# Design review: a minibinder against chemotaxis protein CheW

The target was chemotaxis protein CheW from Rhodobacterales.

Target sequence: MFETNTTVDEVQKTYLTCGLGDEKVALPVVRVKEILDPKPVTPLPHTPDFLLGYIDLRGESILVADLRLLLARPYRDNEPDTRIIVLLVNVAGKEHAVGLRADRVFEVTRLDDDRLEEFASEGLLNWDNRMVAGVGRRDGGFVTVLNLDGMFSTGVISEFHQQVGADQDAYREAG

Starting binder sequence: SREERRRRNIRLFFRLLREYVEELQRLAEEFGDGSAEYRAAKARFLAELERLAAAEPLLRPFRFRR

Predicted starting complex, target first:
């Protein structure tokens, strides 16, 4: 008889749940770096609509995406419960820190029965299959688990970090 | 401030969680997940994570299996 449950397996079934209007989404907890209070985002020109811009986090520029716009929901401005979740994503074999703005953050938890079901896209957009890892439940309510690496384009994120990081490093060291 | 401490505790929790996952994977590969080395490390990691989780409402629903 083999024991298959380890702390690593249990952690990889653990999520940060956050809100998007009446919907709940879940992010793999191992990808979460920190959670920020709402703050103004500096716009970037010539980026996809869901990329709000960037913020400064202890001298590092963090690209911020809006979860509502990523999932084709109406835009909303910052409110007191708004949070920016700093996440680690893999893009072209490199790990990058990005921010994801959500309407609110709930908890770090496992989903009911540790069970995810395959997401059955009803044929809206191919990005739905790339952005959703599965559907589960928390306290009986539906929760959509996001596929973070499928949400960001390789070229935009890599170029942003190369350009803005270098500029800000120069300013930080001089100041 | 109390808000700065909360943010630091939450950031530390996520950092420690990632570090511990990496270390437990290494120990499981090297010694096996039934080994004394793995069990001792797991117990230390869970104790630290549980202290941080108890301090922060966001983290309190997180539960580890012992």
């Amino acid at each position: 008889m083999f024991e298959t449950n380890t702390t690593v397996d249990e952690v990889q079934k653990t999520y940060l749940t956050c809100g998007l209007g009446d919907e709940k989404v879940a992010l793999p907890v191992v990808r979460v770096k920190e959670i920020l209070d709402p703050k103004p985002v500096t716009p970037l020109p010539h980026t996809p609509d869901f990329l709000l811009g960037y913020i400064d986090l202890r001298g590092e520029s963090i690209l911020v995406a809006d979860l509502r716009l990523l999932l084709a929901r109406p835009y909303r401005d910052n409110e007191p419960d708004t949070r920016i979740i700093v996440l680690l994503v893999n893009v072209a074999g490199k790990e990058h820190a990005v921010g994801l703005r959500a309407d609110r953050v709930f908890e770090v938890t496992r989903l009911d029965d540790d069970r995810l079901e395959e997401f059955a896209s009803e044929g809206l957009l191919n990005w739905d299959n790339r952005m959703v890892a599965g559907v589960g439940r928390r306290d009986g309510g539906f929760v959509t688990v996001l596929n973070l690496d499928g949400m960001f384009s390789t070229g935009v994120i890599s170029e942003f970090h190369q350009q803005v990081g270098a500029d800000q490093d120069a300013y930080r060291e001089a100041g | 401030s109390r808000e700065e401490r909360r943010r630091r505790n939450i950031r530390l929790f996520f950092r420690l969680l990632r570090e511990y996952v990496e270390e437990l994977q290494r120990l499981a590969e090297e010694f096996g997940d039934g080994s004394a080395e793995y069990r001792a490390a797991k117990a230390r990691f869970l104790a630290e994570l549980e202290r941080l989780a108890a301090a922060e409402p966001l983290l309190r629903p997180f539960r580890f299996r012992r």

Every structure and every effect on binding described here was predicted by computation, not measured.

## 1. L58R

L58R caused a large decrease in predicted affinity from the starting design, which remained the baseline. Leu58, in the binder's C-terminal loop, had rested against target Val105 and Glu107 and shared a backbone hydrogen bond with target Val108. The mutant could not be placed reliably on the target. A long, charged side chain probably fitted poorly where the loop lay so close to a target strand.

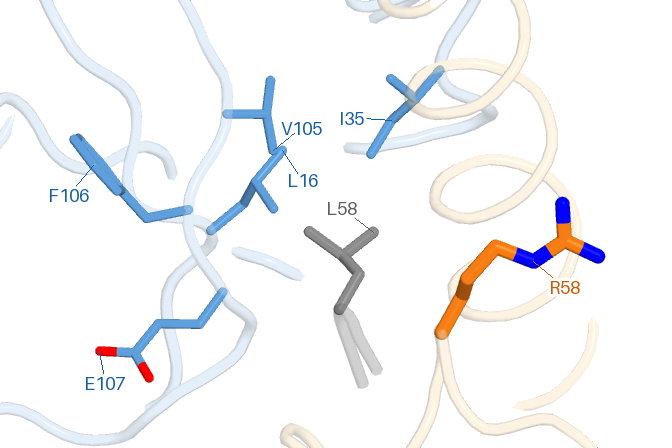
L58R overlaid on the baseline pose, with the old side chain in gray, the new one in orange, and target Leu16, Ile35, Val105, Phe106 and Glu107 in blue. Throughout, dashed lines are the polar contacts of just the one model drawn; some don't hold up in repeat predictions, and the text doesn't count them.

## 2. R18F

Predicted affinity decreased sharply with R18F, and the mutation was dropped. From binder helix 1, Arg18 had lain against target Val30 and Leu88 while hydrogen-bonding to the backbone of target Val32. No dependable binding mode emerged for the mutant. Phenylalanine offers nonpolar surface but its ring cannot donate that hydrogen bond, which suggests that arginine's polar tip mattered.

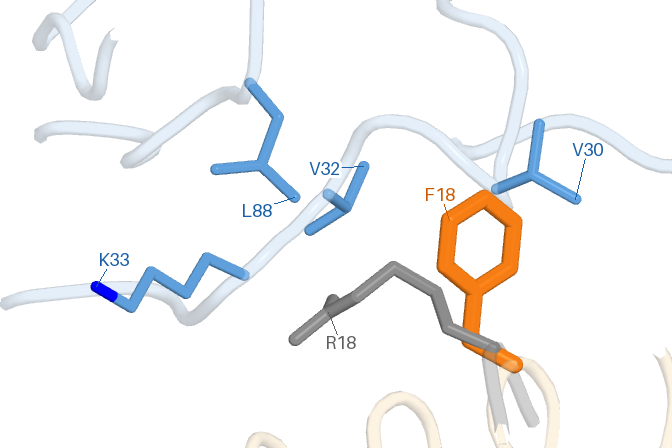
R18F overlaid on the baseline pose, beside target Val30, Val32, Lys33 and Leu88.

## 3. D33E

D33E increased predicted affinity, and this mutant became the baseline. Asp33, in the loop between the binder's helices, had only grazed target Glu3. Glu33 instead met target Asn5 and hydrogen-bonded to its backbone, and binder Tyr38 also gained contact with Asn5. Since the charge was unchanged, the extra methylene probably supplied the reach to engage the target's N-terminal segment.

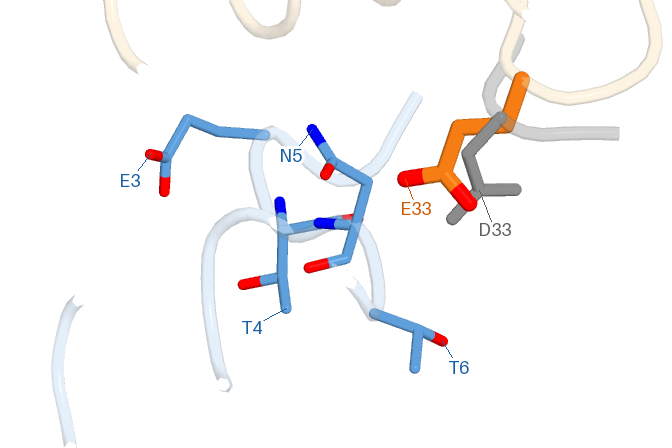
D33E beside target Glu3, Thr4, Asn5 and Thr6.

## 4. F14I

With F14I, predicted affinity decreased greatly, so the baseline kept Phe14. This helix 1 residue had spread its ring across target Val29, Val32, Lys33, Ile35 and Val108. The mutant's position on the target was uncertain. Isoleucine is also hydrophobic, but it is smaller and branches near the backbone, so the patch appeared to need the size and flat shape of the ring.

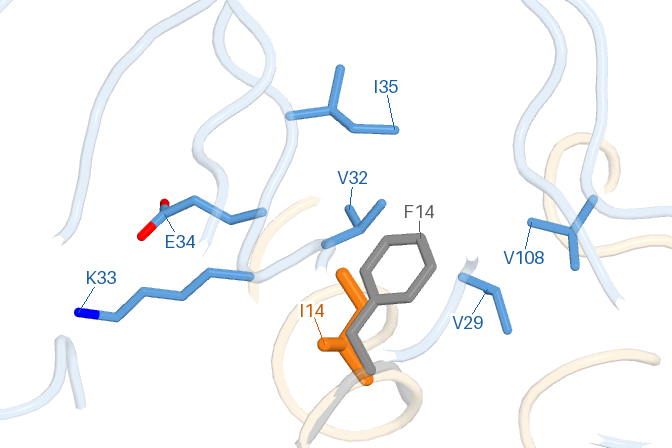
F14I overlaid on the baseline pose, among target Val29, Val32, Lys33, Glu34, Ile35 and Val108.

## 5. L59E

L59E brought a steep decrease in predicted affinity and was discarded. Leu59, in the binder's C-terminal loop, had leaned on target Val108, whereas the mutant yielded no trustworthy complex. The likely cause was the cost of drawing a carboxylate out of water and setting it against a nonpolar side chain.

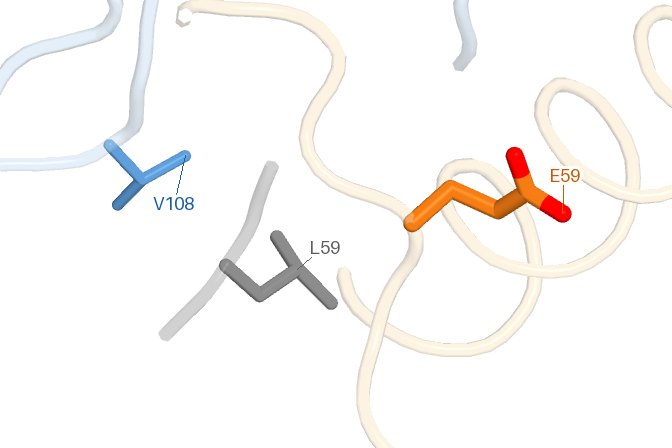
L59E overlaid on the baseline pose, next to target Val108.

## 6. Y20L

Y20L produced a large increase in predicted affinity and joined D33E in the baseline. On binder helix 1, Tyr20 had touched target Thr7 and Val11. Leu20 kept only the Thr7 contact, while binder Phe64 newly reached Thr7. The shorter side chain may have let the target's N-terminal segment settle more comfortably against the binder, although the contacts alone did not explain the size of the gain.

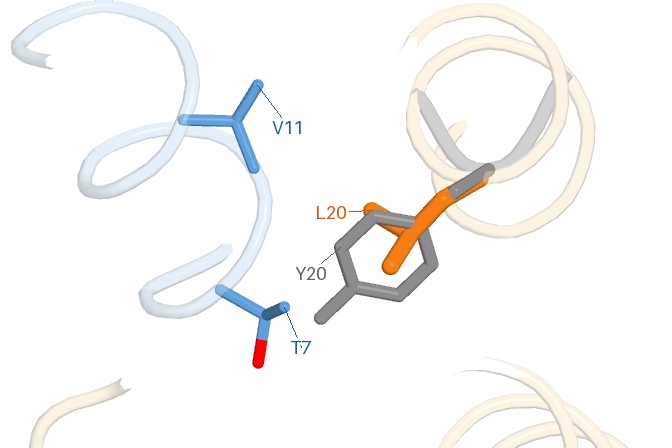
Y20L beside target Thr7 and Val11.

## 7. L24P

The L24P mutant showed a large decrease in predicted affinity and was set aside. Leu24, on binder helix 1, had contacted target Thr7 in the baseline. Proline made no lasting contact, and neighboring binder Gln25 lost its hold on target Val8. Proline lacks the amide hydrogen that a helix uses for backbone bonding, so it probably distorted this stretch as well as removing the leucine's packing.

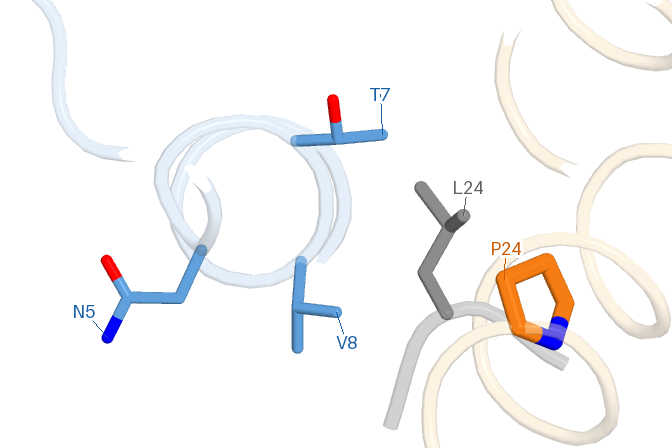
L24P near target Asn5, Thr7 and Val8.

## 8. E29A

Predicted affinity was essentially unchanged by E29A, and the baseline stood. Glu29, late in binder helix 1, had only brushed target Phe2, and alanine had no consistent partner. Elsewhere, binder Arg18 gained contact with target Lys33. The glutamate seemed too peripheral to contribute much.

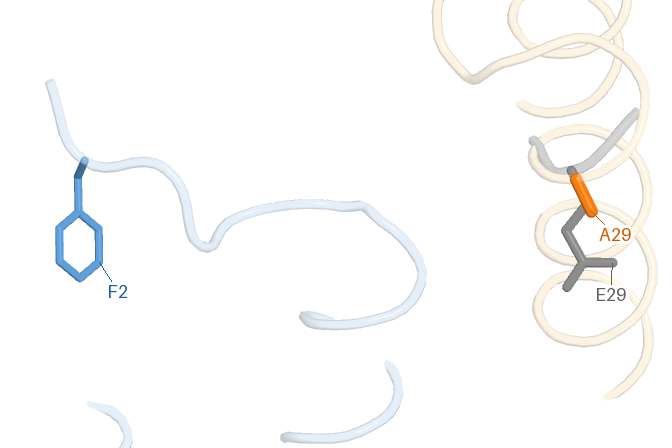
E29A near target Phe2.

## 9. R7D

R7D left predicted affinity about level and was not adopted. Arg7, early in binder helix 1, had formed a salt bridge with target Asp37. Aspartate gave up that pairing and only skimmed target Ile35, while binder Phe64 picked up target Glu10. That even a charge reversal was tolerated suggests the bridge was worth little, as is common for ion pairs exposed to water.

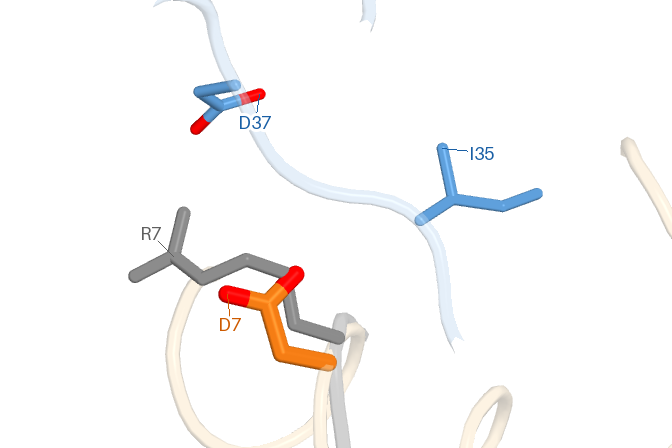
R7D beside target Ile35 and Asp37.

## 10. F64D

F64D made no appreciable difference to predicted affinity, so Phe64 stayed. In the binder's C-terminal loop, its ring had touched target Thr7 and Val11, whereas aspartate found no stable contact. Binder Phe62 also parted from target Thr14, and binder Arg65 lost a backbone hydrogen bond to target Glu10 and approached the like-charged target Arg138. These changes did not explain the neutral result, which cast doubt on Phe64 as the source of the Y20L gain.

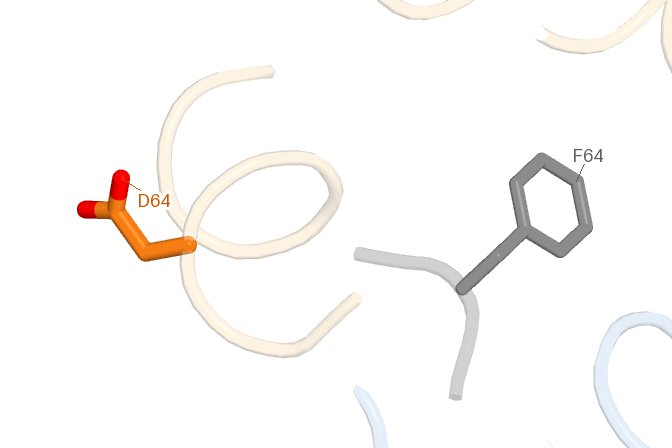
F64D with the baseline binder overlaid on the mutant's pose and no target residue near enough to be drawn.

## 11. L46V

Predicted affinity increased with L46V, which was carried forward alongside D33E and Y20L. Leu46, on binder helix 2, had made no persistent target contact, and valine only just reached target Thr7. New contacts appeared elsewhere: binder Phe13 with target Val108, binder Phe14 with target Glu34, and binder Phe64 with target Glu10. The benefit was probably indirect, with a smaller side chain allowing the binder's aromatic residues to seat more closely.

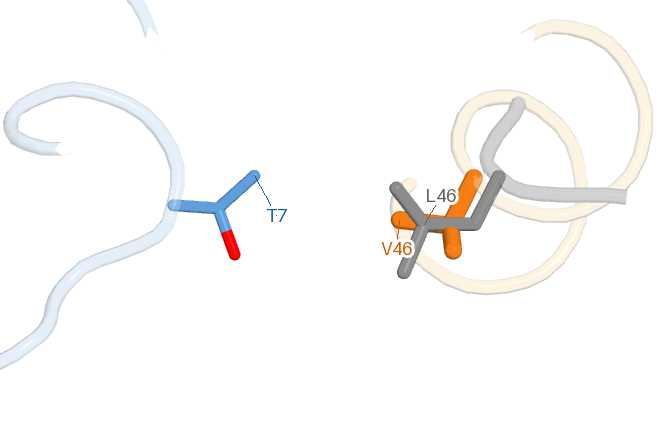
L46V near target Thr7.

## 12. R7K

With R7K, predicted affinity held steady and the baseline was retained. Lysine preserved the salt bridge from binder helix 1 to target Asp37, while binder Phe64 lost touch with target Glu10. Together with R7D, this suggested that position 7 was fairly indifferent to both side-chain shape and charge.

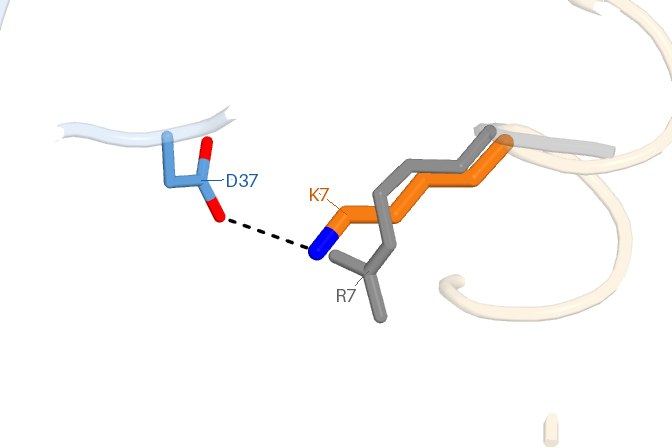
R7K beside target Asp37.

## 13. F62M

F62M decreased predicted affinity and was not kept. In the binder's C-terminal loop, methionine touched the same target residues as phenylalanine, Thr14 and Val108. However, the contacts that binder Phe13, Phe14 and Phe64 had gained with L46V disappeared, and a new salt bridge from binder Arg65 to target Glu10 did not appear to compensate. The rigid ring may have supported the surrounding interface better than a flexible chain could.

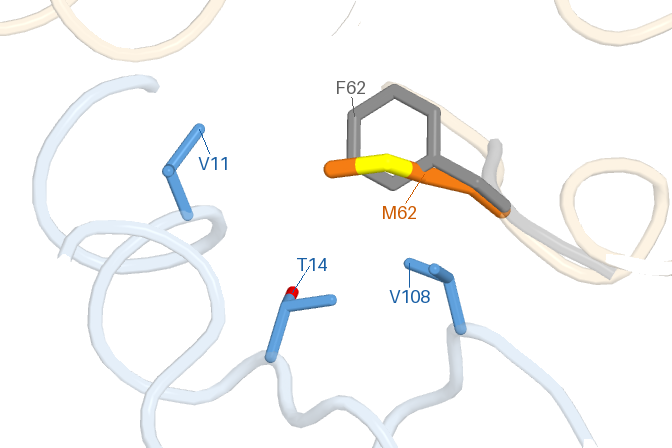
F62M among target Val11, Thr14 and Val108.

## 14. L24Q

L24Q led to a large decrease in predicted affinity, leaving Leu24 in the baseline. On binder helix 1, glutamine contacted target Val8 in place of Thr7. Binder Leu20 separated from target Thr7 and binder Gln25 from target Val8, although binder Lys42 gained a hydrogen bond to the backbone of target Thr4. Glutamine suits helices well, so loss of leucine's nonpolar packing was the simplest explanation covering both this mutant and L24P.

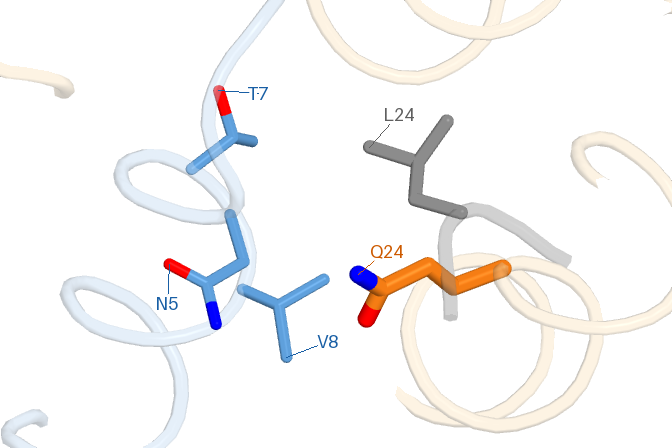
L24Q near target Asn5, Thr7 and Val8.

## 15. K42R

Predicted affinity barely moved with K42R, and the baseline kept lysine. From binder helix 2, either side chain lay against target Thr7 and hydrogen-bonded to it. The only loss was the contact between binder Phe64 and target Glu10. Both residues carry a donor at the end of a long chain, which probably made them interchangeable here.

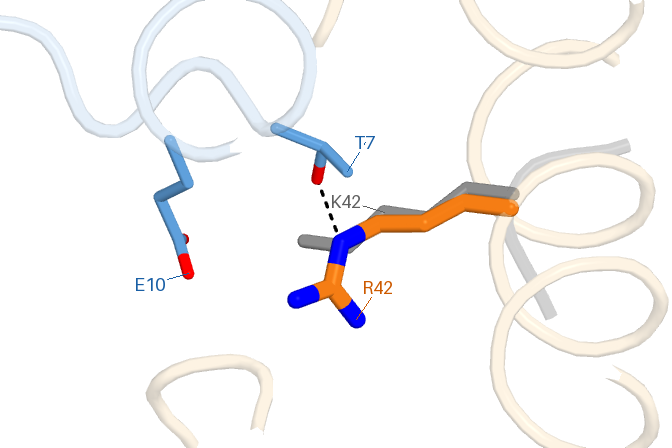
K42R beside target Thr7 and Glu10.

## 16. Q25R

The Q25R mutant roughly matched the baseline in predicted affinity and did not replace it. On binder helix 1, arginine rested on target Val8 as glutamine had, and binder Phe64 again let go of target Glu10. The valine contact likely relied on the methylene groups common to both side chains.

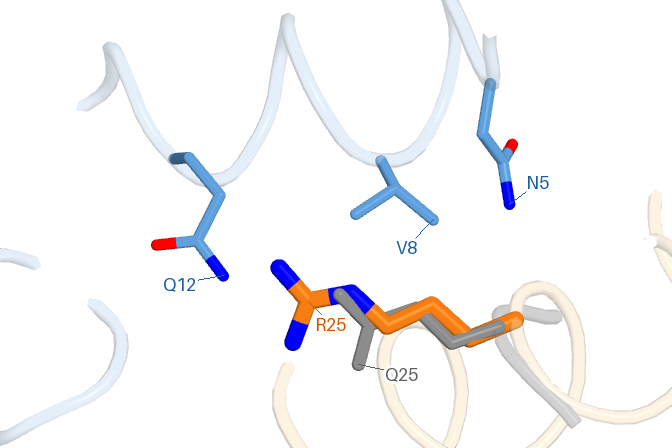
Q25R near target Asn5, Val8 and Gln12.

## 17. E3S

E3S had no clear effect on predicted affinity and was not carried forward. At the start of binder helix 1, neither glutamate nor serine engaged the target consistently. The contact between binder Phe64 and target Glu10 vanished, as in several other neutral mutants, and so appeared dispensable.

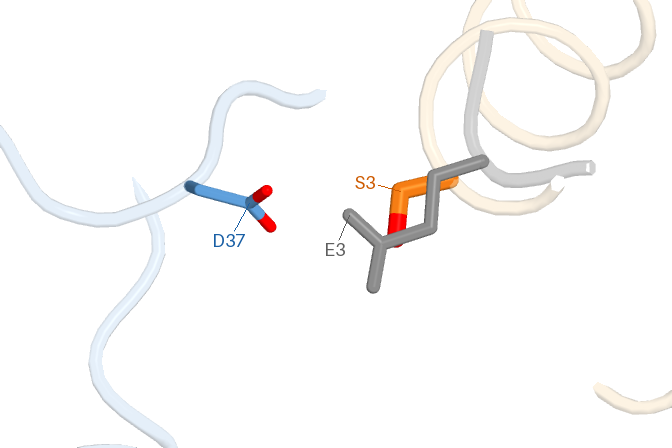
E3S with target Asp37.

## The final design

The best design combined Y20L, D33E and L46V, and its predicted affinity was far higher than that of the starting design. Its interface was modelled with confidence.

Final binder sequence: SREERRRRNIRLFFRLLRELVEELQRLAEEFGEGSAEYRAAKARFVAELERLAAAEPLLRPFRFRR

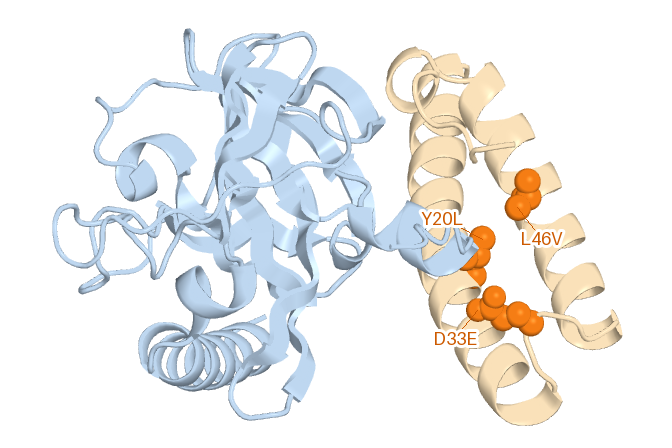
The final complex, with the target in pale blue, the binder in pale orange, and the side chains introduced by Y20L, D33E and L46V as orange spheres.

## What this target wants from a binder

The predictions favored well-fitted nonpolar side chains over the target surface that includes Val29, Val32, Ile35 and Val108. On the binder, that meant an aromatic ring at position 14, leucines at 58 and 59, and phenylalanine in preference to methionine at 62. Beside them, position 18 favored arginine, which could both pack against the target and hydrogen-bond to its backbone.

Along the target's N-terminal segment, around Thr7 and Val8, the predictions favored aliphatic binder residues: leucine at 20 and 24, and valine at 46. Glutamate was preferred to aspartate at binder position 33, although its contact with target Asn5 did not persist in the final model. Lysine and arginine served about equally at 42, and positions 3, 7, 25, 29 and 64 tolerated the substitutions tried.

The changes to avoid, according to the predictions, were a charged residue in place of binder Leu58 or Leu59, proline or glutamine at 24, a smaller branched residue at 14, and phenylalanine at 18. Overall, predicted affinity seemed to depend more on nonpolar fit and contact with the target's backbone than on salt bridges at the edge of the interface.